# Side-chain swaps in a nanobody against a RovC-like DNA-binding protein

The target is a bacterial T6SS transcription factor RovC-like DNA binding domain-containing protein, or possibly one domain of it: MSLSGAPSKDTSLVSPSNSLPIKDVAPSEPHVTEYDREHITIYLRLLDAAEDKASWEEAAQIVLGIDPAREPERARRAHETHLARARWLSAKGYRDLLREG

The starting binder is a 124-residue nanobody (VHH): QWQLVESGGGLVQAGGSLRLSCTASGRTISTYVMGWYRQTAGNEREWVAYINTGGDTDYADSVKGRFTISRDNAKNTVYLQMNSLKPEDTAVYYCAAARFAILIASGNPEKISWGQGTPVTVSS

Here is the predicted structure of the unmutated complex.
Amino acid sequence: MSLSGAPSKDTSLVSPSNSLPIKDVAPSEPHVTEYDREHITIYLRLLDAAEDKASWEEAAQIVLGIDPAREPERARRAHETHLARARWLSAKGYRDLLREG
Amino acid sequence: QWQLVESGGGLVQAGGSLRLSCTASGRTISTYVMGWYRQTAGNEREWVAYINTGGDTDYADSVKGRFTISRDNAKNTVYLQMNSLKPEDTAVYYCAAARFAILIASGNPEKISWGQGTPVTVSS
Repeated sequence: MSLSGAPSKDTSLVSPSNSLPIKDVAPSEPHVTEYDREHITIYLRLLDAAEDKASWEEAAQIVLGIDPAREPERARRAHETHLARARWLSAKGYRDLLREG
Repeated sequence: QWQLVESGGGLVQAGGSLRLSCTASGRTISTYVMGWYRQTAGNEREWVAYINTGGDTDYADSVKGRFTISRDNAKNTVYLQMNSLKPEDTAVYYCAAARFAILIASGNPEKISWGQGTPVTVSS
């Protein structure tokens, strides 16, 4: 049994004028979060960039929208945590992603 | 360019076994969830199995206990061992790759890389 996924469209986590808001630090919870489900495309793009040997600076700029020249510590931390989260997510099963009971 | 090439299909008697292989080129499978789909004439592709990057597997109810998916990252190859085959297993079998299991299992075709397919016929 899957949990009914989305609440009725709660706009507090989604910006209609931009891509979904990105936290400076990705989740570290031991289970999949709503932030994770909402950012699957960002995680996918980070994994593709890593496969293509992009630098962390390029990935932070292009995928996360954080300028590494202006905010190097923020960009590096956001890239590092989101890429690690993406790798962790790639090892989760379909049922884990749905929080089956 | 990344390509997935299936092999091992063919004609087999009911109760028999086949082993399908899917070899990737252009990228390594080690960071991908790999899976198998199948399609009968006139129907949509049906998910069969996946194996994620950590080695965890899941199967459609119709094949549990009879089919086993496995991966050999060193050979860049994923396998589907099909035992106790039934005429209902007759289909074209497609290899699939995606970054996450939810993309494979939900059938989001835009985020899945597909092979060409290998036909399997199970005669009664």

The site spans a helical stretch of the target from Ile40 to Asp52 and a helix-and-loop region from Leu89 to Leu97. It offers hydrophobic side chains and exposed backbone, along with acidic Asp48, Glu51 and Asp52. The nanobody meets it mainly through CDR2 and CDR3.

Numbering is sequential along each chain and follows no antibody scheme. All structures and outcomes here are computed, and none has been checked by experiment.

## p.Tyr50Ile

What happens when isoleucine replaces Tyr50 in the binder's CDR2?

The swap is predicted to be neutral, so the starting design remains the baseline. Tyrosine rests against target Gly93 and Tyr94 and hydrogen-bonds to the Tyr94 backbone. Isoleucine gives up that bond and Gly93, but keeps Tyr94 and reaches target Leu98. The new packing may offset the lost hydrogen bonds, which include some from binder Thr53.

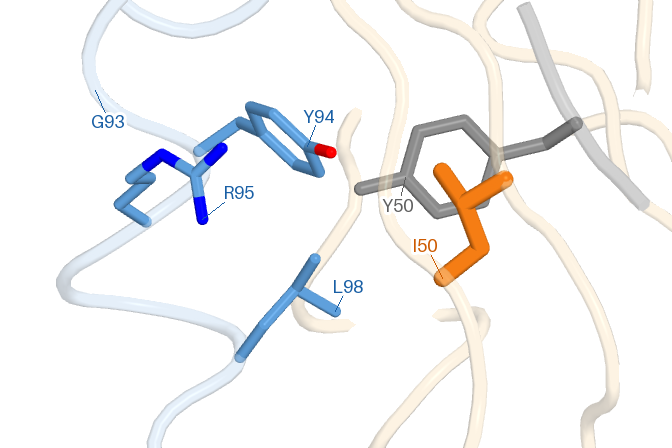
The p.Tyr50Ile swap, with the old side chain gray, the new one orange, and target Gly93, Tyr94, Arg95 and Leu98 blue. These views use one predicted model apiece and draw its polar contacts as dashes; the text counts only contacts that most of the models share.

## p.Asn52Phe

How does phenylalanine fare in place of the binder's Asn52, also in CDR2?

It comes out about level in the prediction and is not kept. Asparagine touches target Ala91 and bonds to its backbone, whereas the ring lies against Ala91 and Tyr94. Binder Tyr50 also loses its backbone bond while CDR3 gains contacts, suggesting an even trade.

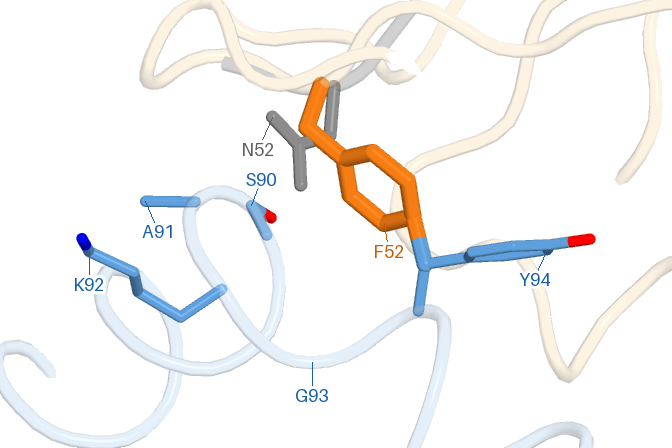
The p.Asn52Phe swap beside target Ala91 and Tyr94.

## p.Phe100Met

Can methionine stand in for Phe100 in the binder's CDR3?

This swap is predicted to diminish binding. The phenyl ring nestles among target Ile40, Tyr43, Leu44, Leu47, Leu89 and Ser90, while the methionine candidate cannot be placed reliably. A flexible chain may fill this hydrophobic pocket less well than a flat ring.

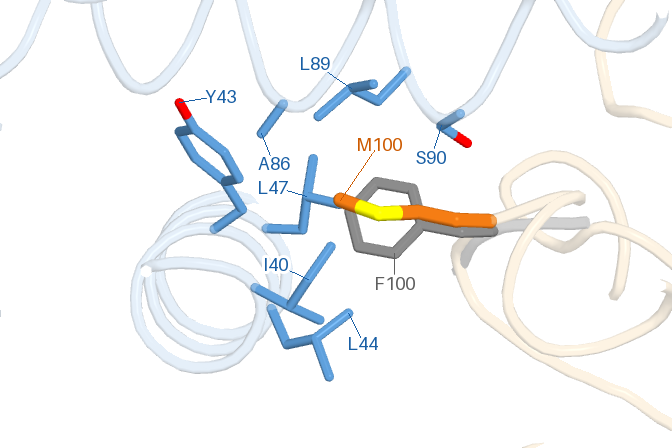
The p.Phe100Met swap among target Ile40, Tyr43, Leu44, Leu47 and Leu89.

## p.Asp56Lys

What does reversing a CDR2 charge, from Asp56 to lysine, do?

The candidate comes out behind in the prediction. Aspartate only grazes target Ala91, and no dependable arrangement emerges with lysine, so the contacts do not explain the loss.

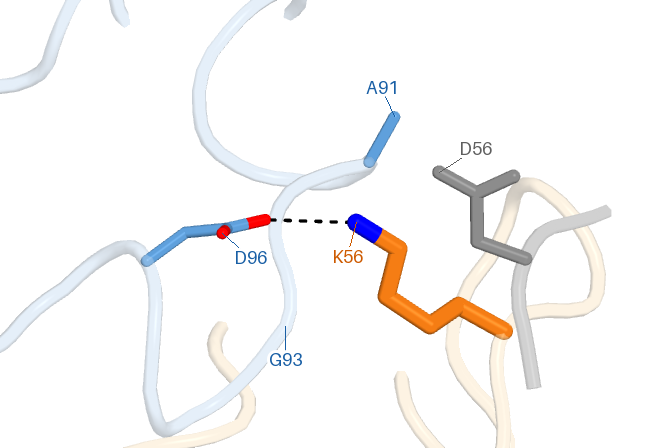
The p.Asp56Lys swap near target Ala91, Gly93 and Asp96.

## p.Gly54Tyr

What if Gly54 in CDR2 becomes tyrosine?

The change is predicted to be deleterious and leaves the binder's placement uncertain. Glycine hardly meets target Ala91, so there is little direct contact to lose. The loop may need glycine's backbone freedom, or lack room for a ring.

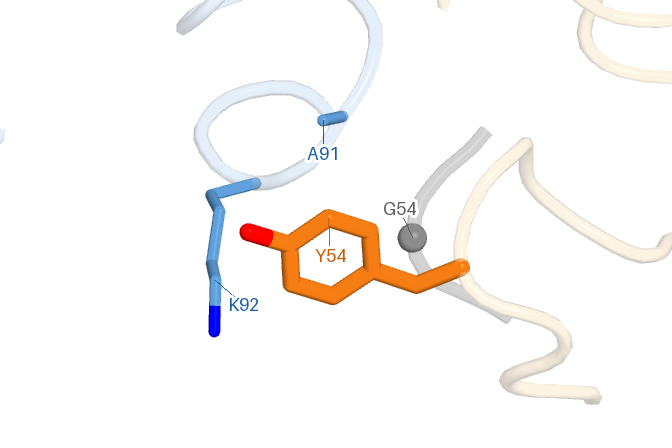
The p.Gly54Tyr swap next to target Ala91 and Lys92.

## p.Ile102Pro

How does CDR3 respond to proline in place of Ile102?

Binding is predicted to diminish. Isoleucine lies against target Tyr94 and Leu97, and the proline candidate yields no trustworthy complex. Proline restricts the backbone and has less reach, either of which could disturb that packing.

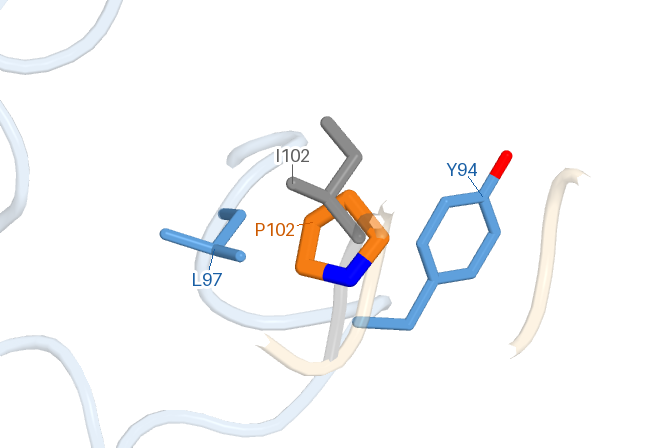
The p.Ile102Pro variant laid onto the earlier design's pose, with target Tyr94 and Leu97.

## p.Tyr50Gln

Does polar glutamine suit the place of binder Tyr50?

It comes out behind the baseline in the prediction. Tyrosine's contacts with target Gly93 and Tyr94 give way to an uncertain arrangement. Since isoleucine is tolerated, hydrophobic packing seems to matter more here than the ability to hydrogen-bond.

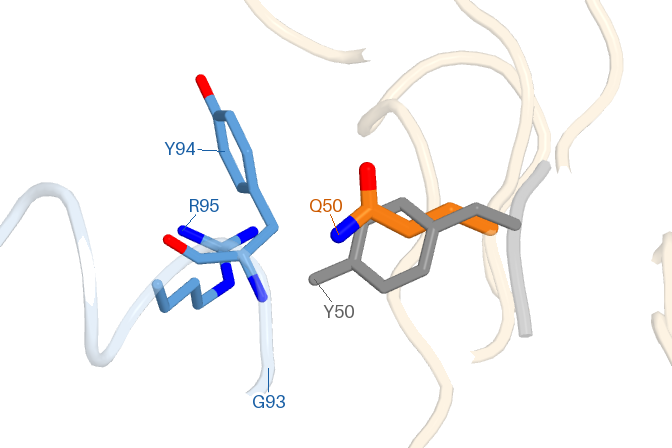
The p.Tyr50Gln swap beside target Gly93, Tyr94 and Arg95.

## p.Asn52Lys

What follows when binder Asn52 becomes lysine?

The swap is predicted to be strongly deleterious. Asparagine bonds to the backbone of target Ala91, but with lysine no reliable fit is found. A charge may be costly to bury against this stretch of backbone.

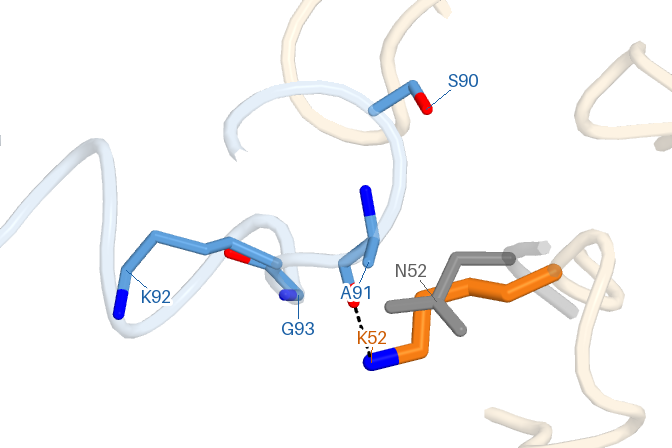
The p.Asn52Lys swap with target Ser90, Ala91, Lys92 and Gly93.

## p.Phe100Tyr

What is the effect of adding a hydroxyl to binder Phe100, making it tyrosine?

This candidate comes out far behind in the prediction. Its position is too uncertain to assign contacts. The original ring is surrounded by mostly nonpolar target residues, including Leu44, Leu47 and Leu89, where a hydroxyl may find neither room nor a partner.

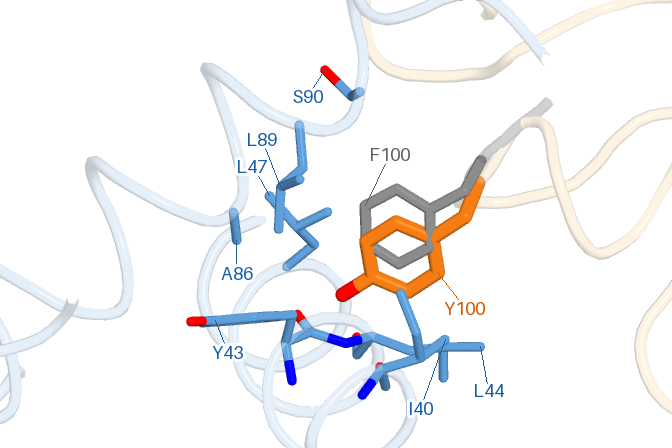
The p.Phe100Tyr variant laid onto the earlier design's pose, among target Tyr43, Leu44, Leu47 and Leu89.

## p.Phe100His

How does histidine compare with phenylalanine at binder position 100?

It is predicted to diminish binding. Phenylalanine's broad contact with the target pocket gives way to a poorly defined complex. Histidine is smaller and more polar, which suggests that aromatic character alone is not enough.

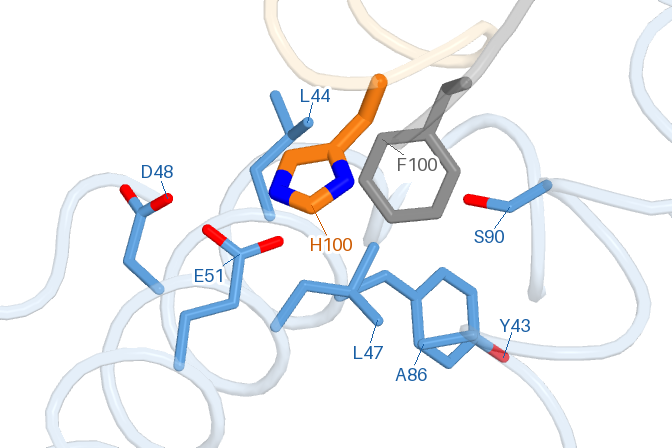
The p.Phe100His swap near target Tyr43, Leu44, Leu47 and Asp48.

## p.Arg99Lys

Are arginine and lysine interchangeable at position 99 in CDR3?

No, lysine is predicted to diminish binding sharply. Arginine lies along target Leu44 and Leu47, bonds to the Leu47 backbone and forms a salt bridge with Asp48. Lysine keeps the charge yet gives no credible placement, so the flat guanidinium group, able to bond in several directions, probably matters.

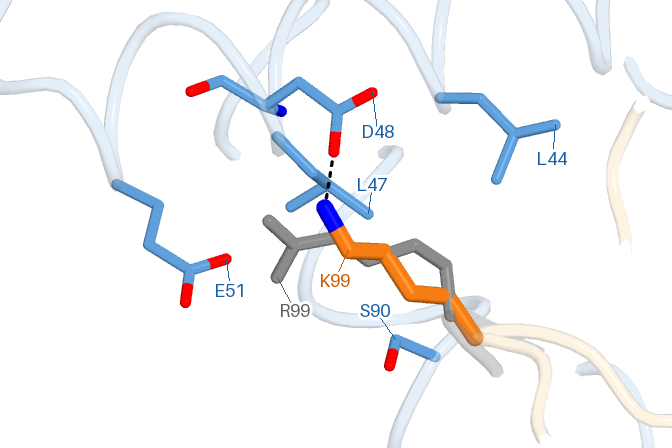
The p.Arg99Lys swap facing target Leu44, Leu47, Asp48 and Glu51.

## p.Lys111Tyr

What happens when tyrosine replaces Lys111 in CDR3?

The candidate comes out ahead in the prediction and becomes the baseline. Lysine only brushes target Leu44, whereas tyrosine settles against it. An aromatic face plausibly covers this leucine better than a mobile, charged chain.

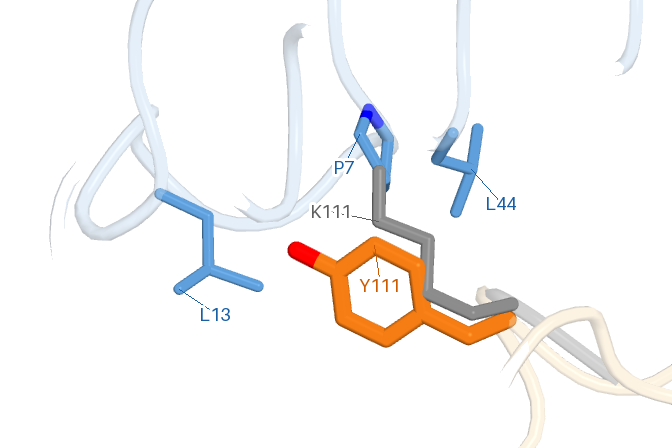
The p.Lys111Tyr swap, with the old binder laid onto the new pose, near target Pro7, Leu13 and Leu44.

## p.Phe100Ile

Can branched isoleucine take over from binder Phe100?

The swap is predicted to be deleterious. Isoleucine keeps target Leu44 and Leu89 but loses Ile40, Tyr43, Leu47, Ala86 and Ser90, all of which the ring touches in this baseline. Despite new contacts from binder Arg99 and Leu103, the pocket appears underfilled.

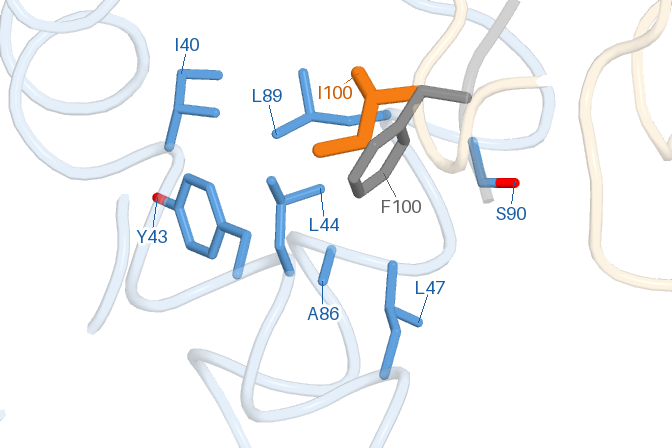
The p.Phe100Ile swap among target Ile40, Tyr43, Leu44, Leu47 and Leu89.

## p.Tyr50Trp

What does the larger ring of tryptophan do in place of binder Tyr50?

It puts the candidate behind in the prediction. Tryptophan still touches target Tyr94 but lacks the bond to its backbone. The nanobody shifts, and its Ala101 and Ala105 lose touch with target Gly93 and Tyr94, respectively. The extra bulk may unsettle neighboring packing, even though other contacts form.

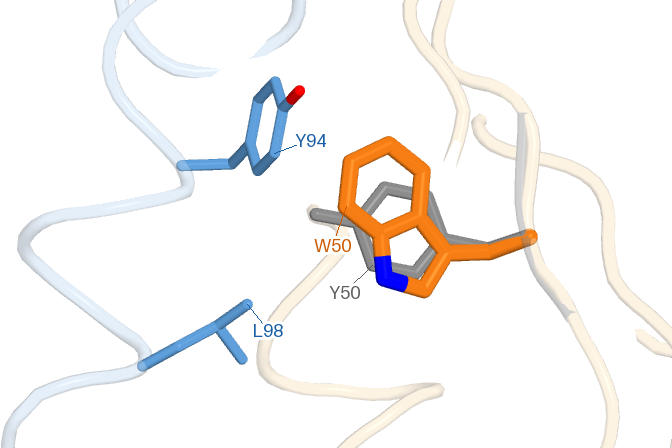
The p.Tyr50Trp swap, with the old binder laid onto the new pose, beside target Tyr94 and Leu98.

## p.Asn52Ser

How does shortening binder Asn52 to serine play out?

It is predicted to boost binding greatly, and joins Tyr111 in the baseline. Serine keeps the bond to the backbone of target Ala91 and also presses against that residue. The nanobody repositions and gains hydrogen bonds: its Tyr32 to target Glu51, its Thr53 backbone to the target Ser90 backbone, and its Asp56 to the target Gly93 backbone. A small, uncharged side chain that preserves the bond may let CDR2 seat more closely.

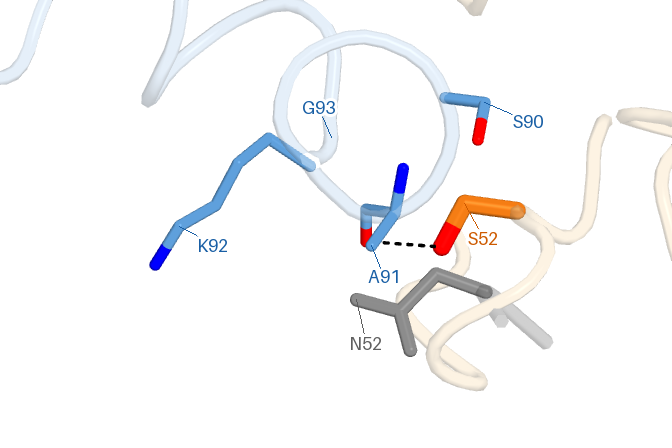
The p.Asn52Ser swap alongside target Ser90, Ala91, Lys92 and Gly93.

## p.Ala105Val

What comes of enlarging Ala105 in CDR3 to valine?

The swap is predicted to be beneficial and is carried forward. Alanine touches target Leu3 and Tyr94, while valine touches only Tyr94. The binder moves again, and its Asp56 loses the bond to target Gly93. Valine may fit Tyr94 more snugly, but the contacts alone do not account for the gain.

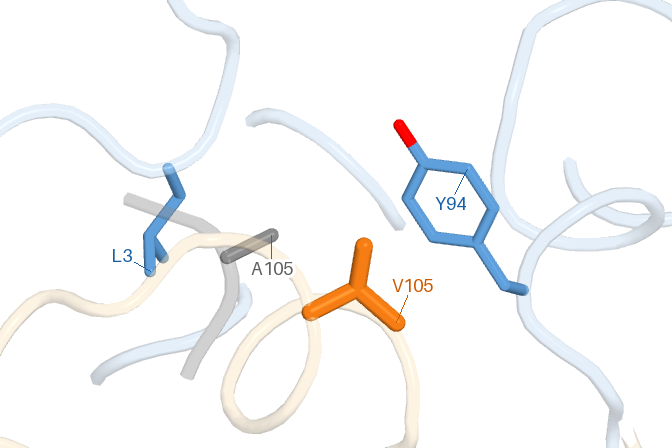
The p.Ala105Val swap with target Leu3 and Tyr94.

## p.Ala101Thr

What does threonine bring in place of Ala101 in CDR3?

Its effect is predicted to be neutral, and alanine stays. Threonine retains the packing against target Gly93 and Tyr94 and adds bonds to the backbone of Lys92 and Tyr94. Among other changes, binder Thr53 loses a bond to target Ser90. That loss and the cost of taking a hydroxyl out of water may cancel the gains.

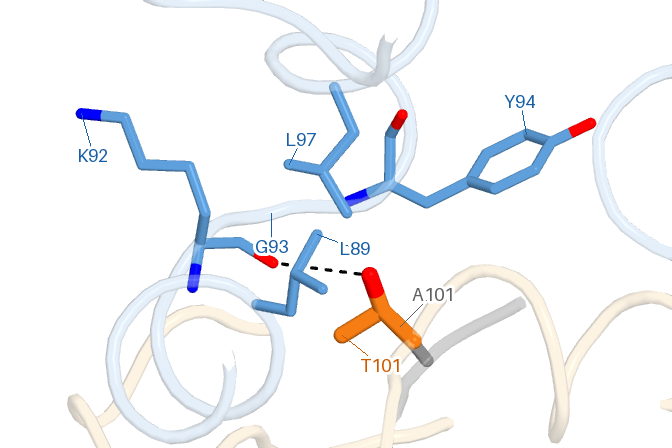
The p.Ala101Thr swap near target Lys92, Gly93 and Tyr94.

## p.Ile102Leu

Does it matter if binder Ile102 becomes its isomer, leucine?

The two come out about even in the prediction, so the baseline stands. Leucine keeps target Tyr94 and Leu97 but loses Leu98, while binder Asp56 regains its bond to target Gly93. Either branched chain seems to suit this patch, unlike proline.

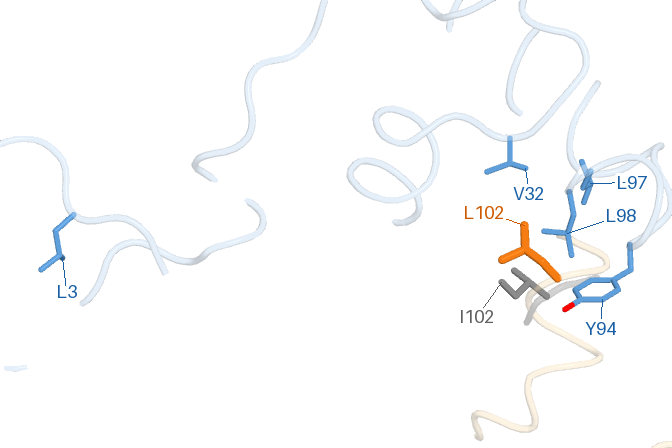
The p.Ile102Leu swap beside target Tyr94, Leu97 and Leu98.

## The final design

Which candidate leads overall?

The design carrying p.Asn52Ser, p.Ala105Val and p.Lys111Tyr comes out far ahead of the start in the prediction, with a confidently modelled interface.

Its sequence is: QWQLVESGGGLVQAGGSLRLSCTASGRTISTYVMGWYRQTAGNEREWVAYISTGGDTDYADSVKGRFTISRDNAKNTVYLQMNSLKPEDTAVYYCAAARFAILIVSGNPEYISWGQGTPVTVSS

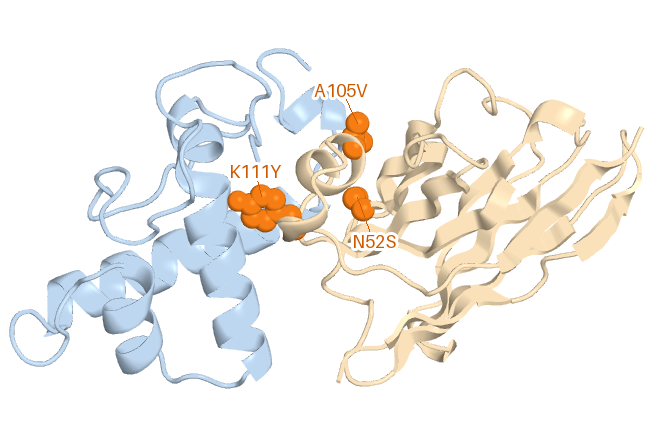
The whole final complex, with the target pale blue, the binder pale orange and the side chains that differ from the start as orange spheres.

## What does this target want from a binder?

The predictions favor a CDR3 anchored by Phe100 in the target's hydrophobic pocket and by Arg99, which in the final design forms salt bridges with target Asp48 and Glu51. Around these they favor nonpolar cover: isoleucine or leucine at binder position 102 and valine at 105 against target Tyr94, and tyrosine at 111 against target Leu3 and Leu44.

In CDR2, they favor serine at 52, which with Thr53 bonds to the target backbone at Ser90 and Ala91, and tyrosine or isoleucine at 50. Added hydrogen bonds alone, as with binder Thr101, need not improve predicted binding.

The swaps to avoid, according to the predictions, are above all lysine at binder position 52 or 99 and tyrosine at 100. Also disfavored are methionine, histidine or isoleucine at 100, glutamine or tryptophan at 50, tyrosine at 54, lysine at 56 and proline at 102.